Side-chain replacements in a nanobody against a pentapeptide repeat protein

The target is a pentapeptide repeat-containing protein, or possibly one domain of it.

Target sequence: MAEGTFKKVNFKEAVLSKAYAKAADFEGADFSNAVVDRVSFDGSNLKGSIFSNAVLSGTSFVGADLTDSDFTDTYMGEFNLRELCKNPTLKGTNPVTQAPTKESAGCK

Starting nanobody (VHH): QVQLQESGGGLVQAGGSLTLSCAVSGLTSSITAMGWFRQAPGKEREFVAAIIKIFDMTYYTDSVKGRFTISRDNAKNTVFLQMNSLKPEDTAVYYCAAHQKKGPMVIDGAGSYDYWGQGTQVTVSS

The two are predicted to dock like this:
């Protein structure tokens, strides 16, 4: 998956545990209800992506573009949530789900 | 509402085993994760293990990995913690907890768990 193009791909309910997804284009991809634990999205384009109800424990978003993403009802560890909330692109509103990005992740 | 009741605690020698049970009743269909926490005297409550409904995925704190196993029996609405190779530092009150509320879940964070049992004492003698 690294350096690939997956714009608007439907990953609903997919099992992607430990996938290597660095520097790839997932703009508008839908990971609803997916198992996305221990995945590296470092440096990836996740603009407008949807992670509603996804399992994200151990997943890294370092350097990813999270603008307009949706993190509603996700599962993650305290460390991973803290790191997610530091991402400066965690802002906006998802154009499909209307979820406010930062609030959906539970960041203060 | 959800009610949780732990059982199976007791006194055991170091190296021994115990199985804790957590009976779950009430509106159980909306529970998406169950966990075990423990609190030793004078210490904060700490995360032990969790199981989430999605593929029964399990999570453990580092100090119990390979020794403890969380599982559930869907037909009986029961969650278990199998504790093997017990050590004196495992001595604590063990609490069962359940996540039901909407919003992101912090798997190892007590604040994400909406319902708690009353606890069962586990004492490991040296």
């Amino acid at each position: 998956m690294a350096e690939g193009t997956f714009k608007k791909v439907n990953f609903k309910e997919a099992v992607l545990s430990k996938a290597y997804a660095k520097a790839a284009d997932f703009e508008g991809a839908d990971f609803s209800n997916a198992v996305v634990d221990r995945v590296s999205f470092d440096g990836s384009n996740l603009k407008g992506s949807i992670f509603s109800n996804a399992v994200l424990s151990g997943t890294s978003f370092v350097g990813a573009d999270l603008t307009d993403s949706d993190f509603t009802d996700t599962y993650m560890g305290e460390f991973n949530l803290r790191e997610l909330c530091k991402n400066p692109t965690l802002k906006g509103t998802n154009p499909v789900t209307q979820a406010p990005t930062k609030e959906s992740a539970g960041c203060k | 509402q959800v009610q949780l009741q732990e059982s199976g605690g007791g006194l055991v020698q170091a190296g021994g085993s115990l199985t804790l049970s957590c009976a779950v009743s009430g509106l159980t269909s909306s529970i998406t994760a169950m966990g075990w926490f423990r609190q030793a005297p004078g210490k904060e409550r700490e995360f032990v293990a969790a199981i989430i409904k999605i593929f029964d995925m399990t999570y453990y704190t580092d100090s119990v990995k390979g020794r403890f196993t969380i599982s559930r029996d869907n037909a009986k609405n029961t969650v278990f913690l199998q504790m093997n190779s017990l050590k004196p530092e495992d001595t604590a009150v063990y609490y069962c907890a359940a996540h039901q509320k909407k919003g992101p879940m912090v798997i190892d964070g007590a604040g994400s768990y909406d319902y708690w049992g009353q606890g069962t004492q586990v004492t490991v003698s040296s």

The site consists mostly of loops, including target residues 33–37, 53–57 and 71–77, with helical residues such as Glu78, Leu81 and Ala105 alongside. Numbering is sequential along each chain, without an antibody scheme. Nothing here is measured in a laboratory: all structures and effects are computed. Each mutant is compared with the parent sequence, meaning the best design up to that point.

1. P104Y replaces a CDR3 proline that rests on target Ala105. Computed binding goes down sharply, and the mutant has no reliable docked position. A large aromatic ring probably does not fit here, so the parent sequence stays.

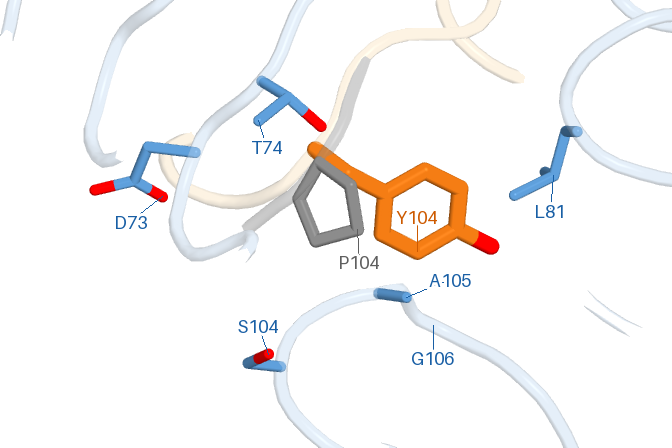
P104Y near target Thr74, Leu81 and Ala105, with the old side chain gray, the new one orange and target residues blue. These views use one predicted model apiece and draw its polar contacts as dashes; only those that persist from model to model count as bonds in the text.

2. M57Y changes a CDR2 methionine lying against target Val35, Asp37 and Val55. The predicted effect is strongly positive, and this mutant becomes the parent sequence. Tyrosine keeps those contacts and adds hydrogen bonds to target Asp37 and Ser57, although binder Tyr59 loses its own bond to that serine. A ring tipped with a hydroxyl appears well matched to valines bordered by polar groups.

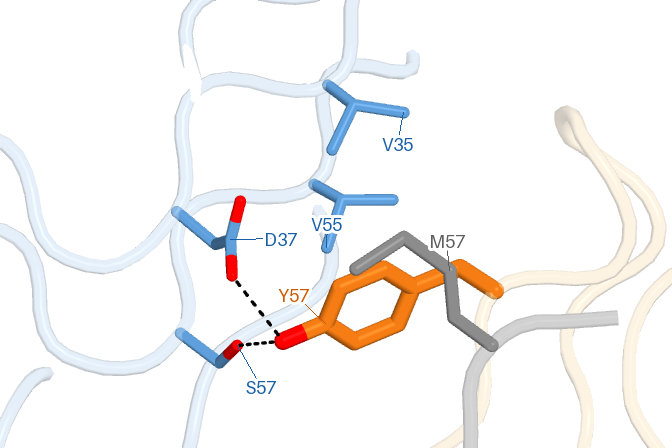
M57Y with target Val35, Asp37, Val55 and Ser57.

3. Y57S replaces that tyrosine, which covers both target valines and bonds to target Asp37 and Ser57. Computed binding goes down. The new serine touches only target Val55, suggesting that a hydroxyl is of little use without the ring that places it and covers the surface. Tyrosine stays.

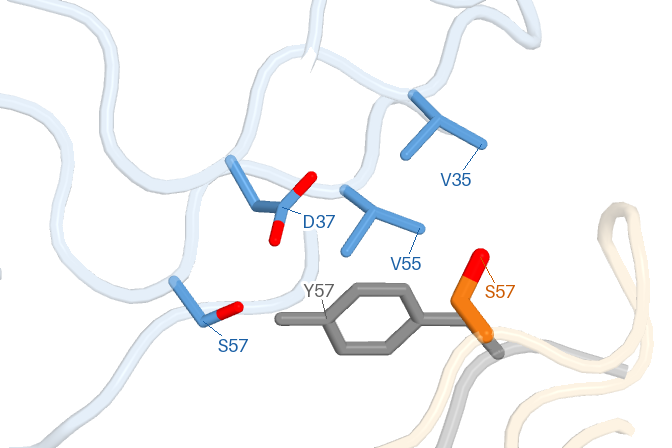
Y57S with target Val35, Asp37, Val55 and Ser57.

4. P104N returns to the proline on target Ala105. The predicted effect is positive, and the replacement is carried forward. Asparagine retains the contact and hydrogen-bonds to target Thr74 and to the backbone of target Phe71, Ser104 and Gly106. Its compact amide can both donate and accept hydrogen bonds, probably satisfying groups that proline cannot.

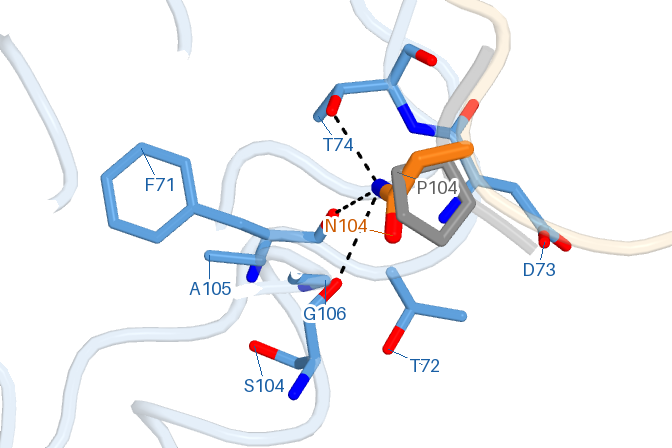
P104N among target Phe71, Thr74, Ser104, Ala105 and Gly106.

5. D108T removes a CDR3 aspartate that bonds to the backbone of target Glu78 while sitting near its negative side chain. Computed binding goes down, and the parent sequence is kept. Threonine makes no lasting contact, and binder Tyr57 loses its bond to target Ser57. The backbone bond may be worth more than relief from charge repulsion.

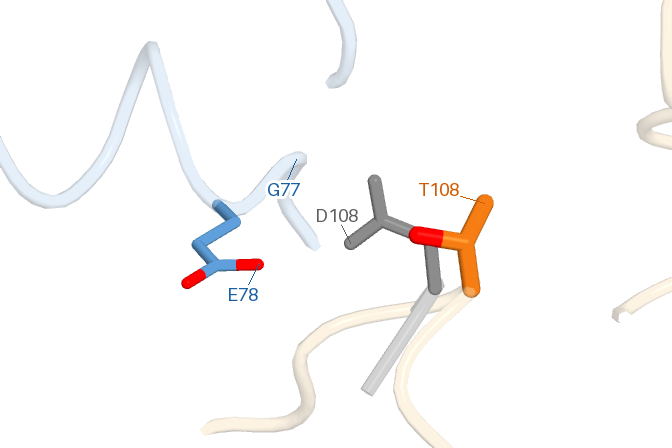
D108T beside target Gly77 and Glu78.

6. I52Y alters a CDR2 isoleucine in contact with target Val55 and Tyr75. The predicted effect is strongly negative, and no dependable complex emerges. The ring may be too bulky for this spot, and isoleucine remains.

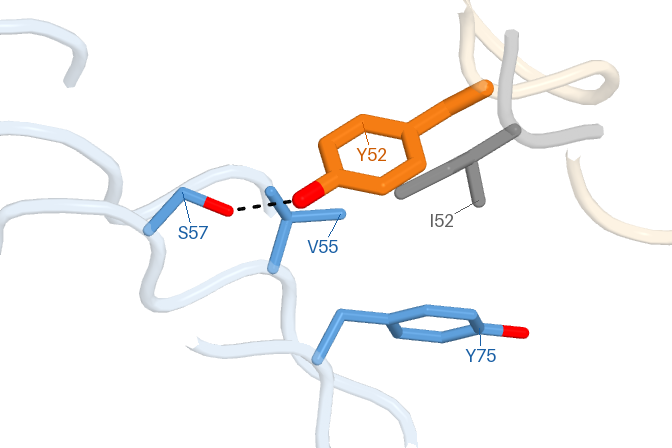
I52Y with target Val55, Ser57 and Tyr75.

7. V106F enlarges a CDR3 valine that leans on target Glu78. Computed binding goes down steeply, so valine stays. Phenylalanine also reaches target Leu81, but binder Asp108 loses its bond to the Glu78 backbone. The ring may push this part of the loop out of position.

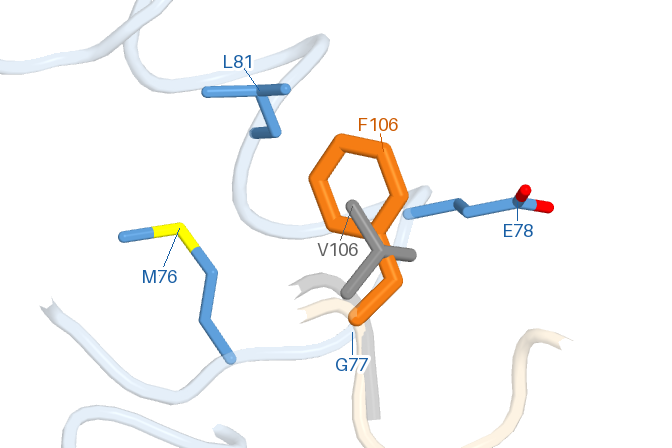
V106F near target Glu78 and Leu81.

8. N104K replaces the asparagine bonded to target Thr74 and the surrounding backbone. The predicted effect is strongly negative, and asparagine is retained. Lysine still bonds to Thr74, touches target Leu81 and Ala105, and bonds to the backbone of Ala105, but the original backbone bonds disappear. A long, charged side chain seems a poor substitute for the amide.

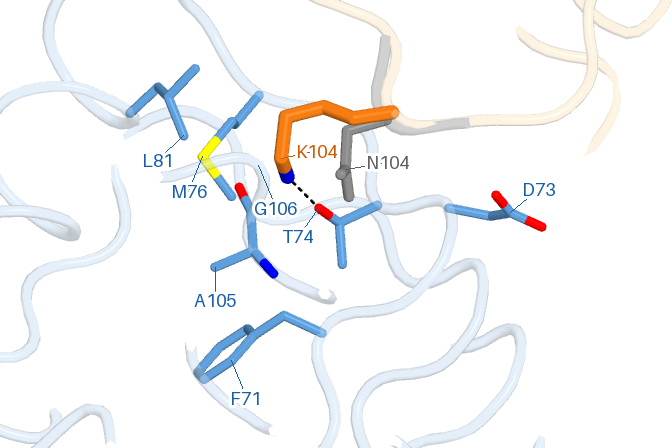
N104K among target Phe71, Thr74, Leu81, Ala105 and Gly106.

9. I107W changes a CDR3 isoleucine that lies on target Tyr75 and Met76 and pairs with Met76 backbone to backbone. Computed binding goes down by a wide margin, leaving the parent sequence in place. Tryptophan keeps these interactions and adds target Gly77, yet binder Ile54 leaves target Val55 and binder Tyr57 loses its bond to target Ser57. Extra bulk in CDR3 may disturb how CDR2 sits.

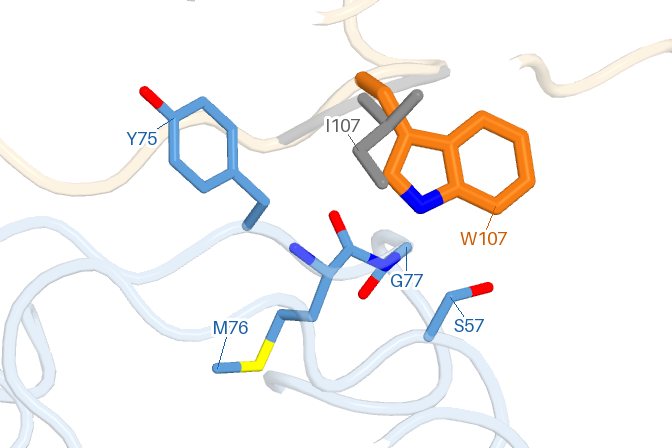
I107W with target Ser57, Tyr75, Met76 and Gly77.

10. Y57W replaces the tyrosine spanning target Val35, Asp37, Val55 and Ser57. The predicted effect is large and negative. Tryptophan touches the last three, but loses Val35 and both hydrogen bonds. Tyrosine stays, its advantage apparently coming from shape and hydroxyl placement more than from aromatic area.

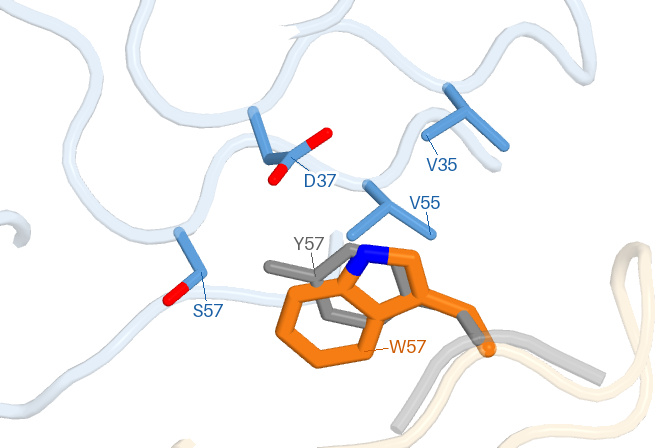
Y57W with target Val35, Asp37, Val55 and Ser57.

11. V106R puts a positive charge in place of the valine on target Glu78. Computed binding goes down, and the replacement is dropped. Arginine lies against target Glu78 and Leu81 without forming a salt bridge, so its length and flexibility may carry a cost that goes unrepaid.

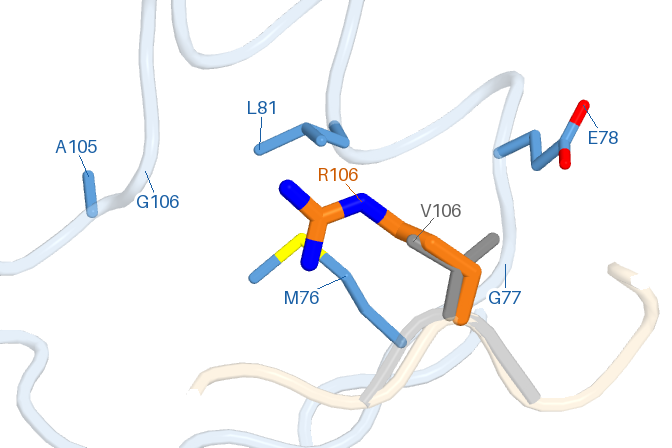
V106R near target Glu78, Leu81 and Ala105.

12. F55V shrinks a CDR2 phenylalanine touching target Glu13, Val15 and Val35. Computed binding is essentially unchanged, and the parent sequence stands. The new valine only grazes target Val35, which suggests that the ring's contacts contribute little in this setting.

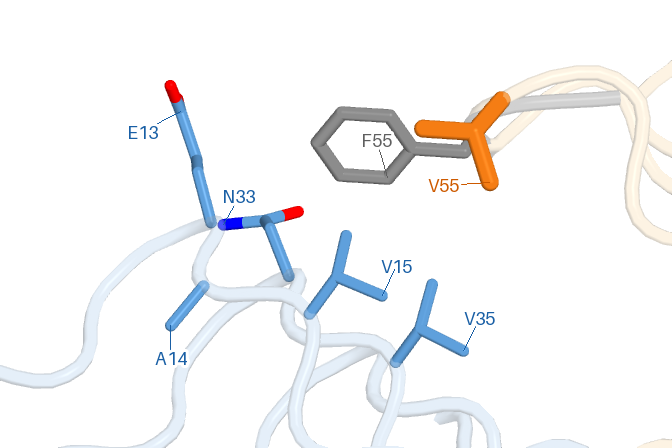
F55V near target Glu13, Val15 and Val35.

13. V106I adds one carbon to the valine against target Glu78. The predicted effect is neutral, so valine is kept. Isoleucine reaches target Leu81, as phenylalanine and arginine do, and none of them gains by it. Its valine-like branching may explain why it is tolerated.

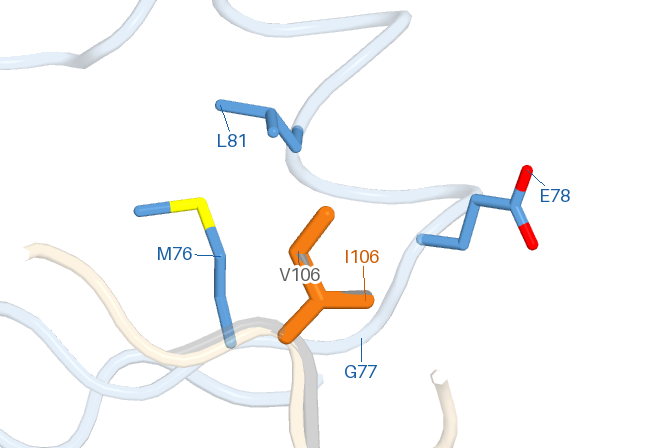
V106I near target Glu78 and Leu81.

14. D108G strips away the side chain bonded to the backbone of target Glu78. Computed binding goes down, and aspartate stays. Like threonine, glycine makes no stable contact, while binder Ile54 slips off target Asn53 and Tyr75 and binder Tyr57 loses its bond to target Ser57. The repeated pattern suggests that the aspartate helps seat the whole nanobody.

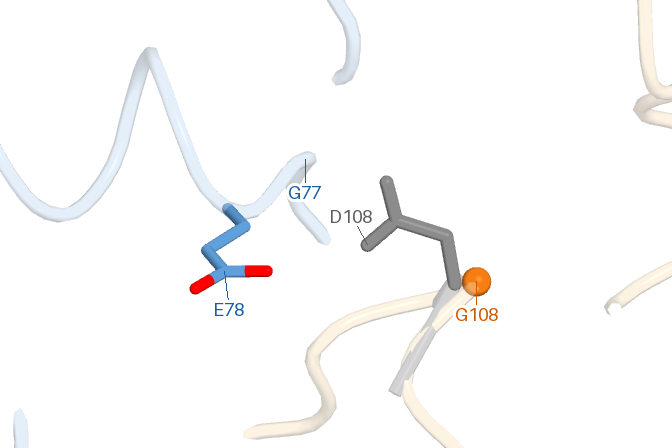
D108G beside target Gly77 and Glu78.

15. T32S trims a CDR1 threonine that hydrogen-bonds to target Tyr75. Computed binding holds about level, and the parent sequence is unchanged. Serine makes only glancing contact with Tyr75, so the bond is probably dispensable.

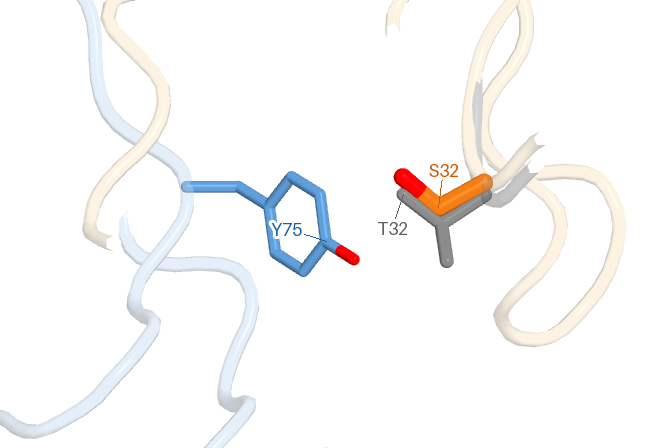
T32S beside target Tyr75.

16. T32I makes the same threonine, bonded to target Tyr75, nonpolar. Computed binding goes up, and this mutant becomes the parent sequence. Isoleucine lies against Tyr75, and CDR2 rearranges: binder Phe55 gains target Asn33, Val55 and Tyr75, while binder Ile54 loses Asn53, Val55 and Tyr75. Hydrophobic cover seems to suit Tyr75 better than a hydrogen bond, though the rearrangement may also contribute.

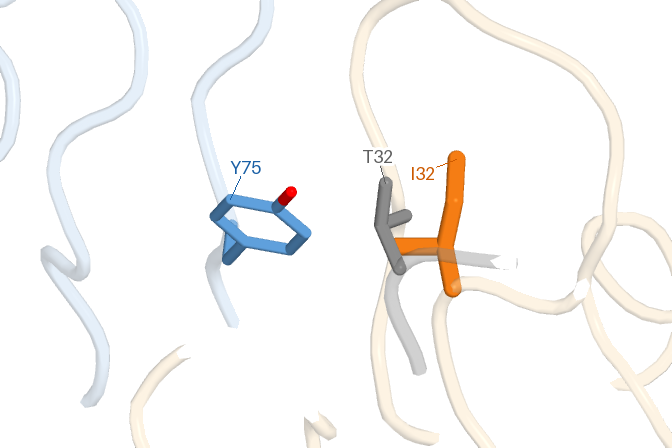
T32I beside target Tyr75.

17. I52K introduces a charge in place of the isoleucine that now touches only target Tyr75. The predicted effect is strongly negative, with no trustworthy binding arrangement. Burying a charge in these nonpolar surroundings is probably costly, and isoleucine stays.

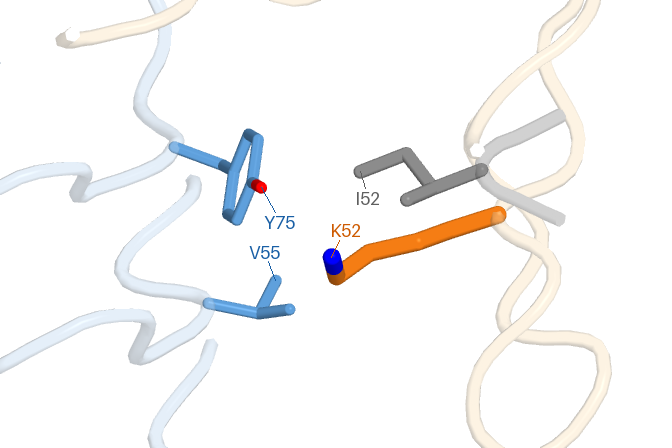
I52K with target Val55 and Tyr75.

18. I52T swaps that isoleucine on target Tyr75 for a smaller, polar residue. Computed binding goes down sharply, so the parent sequence is kept. Threonine still touches Tyr75, but binder Phe55 loses target Asn33, Val55 and Tyr75, and binder Ile54 moves in on Asn33 and Tyr75. Taken with the tyrosine and lysine mutants, this suggests that the position needs both isoleucine's size and its nonpolar character.

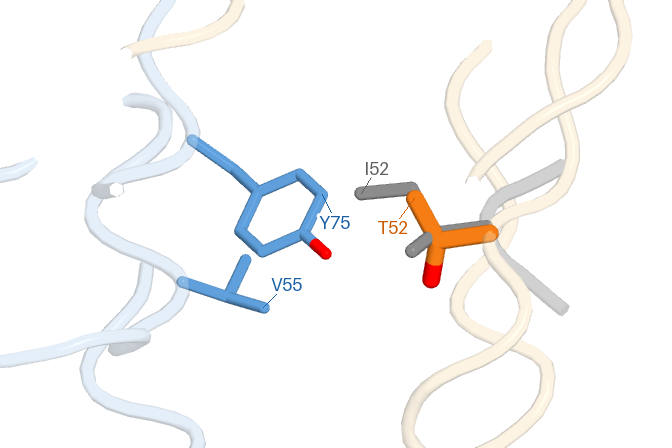
I52T with target Val55 and Tyr75.

19. Y59F removes the hydroxyl from a CDR2 tyrosine resting on target Ser57. The predicted effect is neutral, and tyrosine is retained. Phenylalanine makes the same contact, and the hydroxyl probably matters little because its bond to that serine is already absent in the parent sequence.

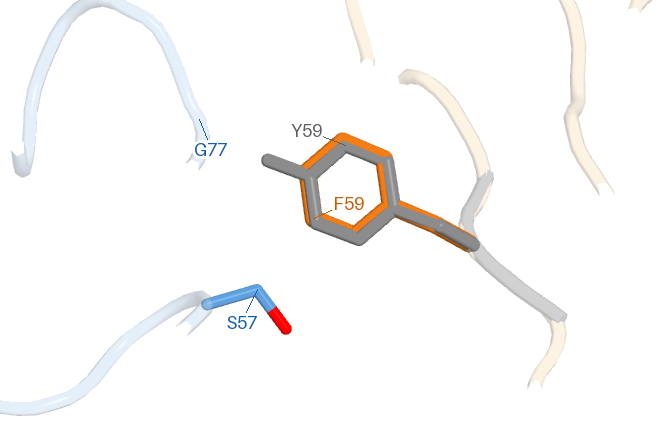
Y59F with target Ser57 and Gly77.

The best design overall is mutant 16, which carries T32I/M57Y/P104N. Its computed binding is far above that of the starting nanobody, and its interface is predicted with confidence.

Final sequence: QVQLQESGGGLVQAGGSLTLSCAVSGLTSSIIAMGWFRQAPGKEREFVAAIIKIFDYTYYTDSVKGRFTISRDNAKNTVFLQMNSLKPEDTAVYYCAAHQKKGNMVIDGAGSYDYWGQGTQVTVSS

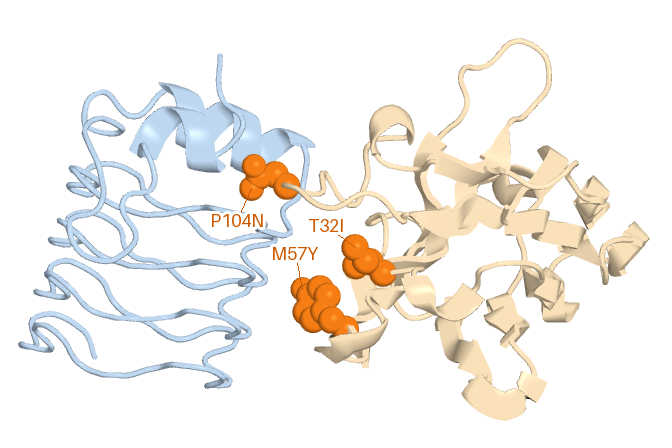
The final complex, with the target pale blue, the binder pale orange and the side chains that differ from the start as orange spheres.

The predictions favor a binder that surrounds target Tyr75 with nonpolar side chains, including isoleucines at binder positions 32, 52 and 107. In CDR3, binder Met105 and Ile107 pair their backbones with target Thr74 and Met76. The favored polar anchors are tyrosine at binder position 57, covering the target valines and bonding to target Asp37 and Ser57; asparagine at 104, bonding to target Thr74 and nearby backbone; and aspartate at 108, bonding to the backbone of target Glu78 despite the like charge.

Binder position 106 does best with a small branched side chain, while 55 tolerates valine, at least before T32I, and 59 can spare its hydroxyl. The predictions disfavor tyrosine at binder positions 52 and 104, phenylalanine at 106, tryptophan at 57 and 107, and positive charges at 52, 104 and 106. They also argue against shrinking the side chains at 52, 57 and 108.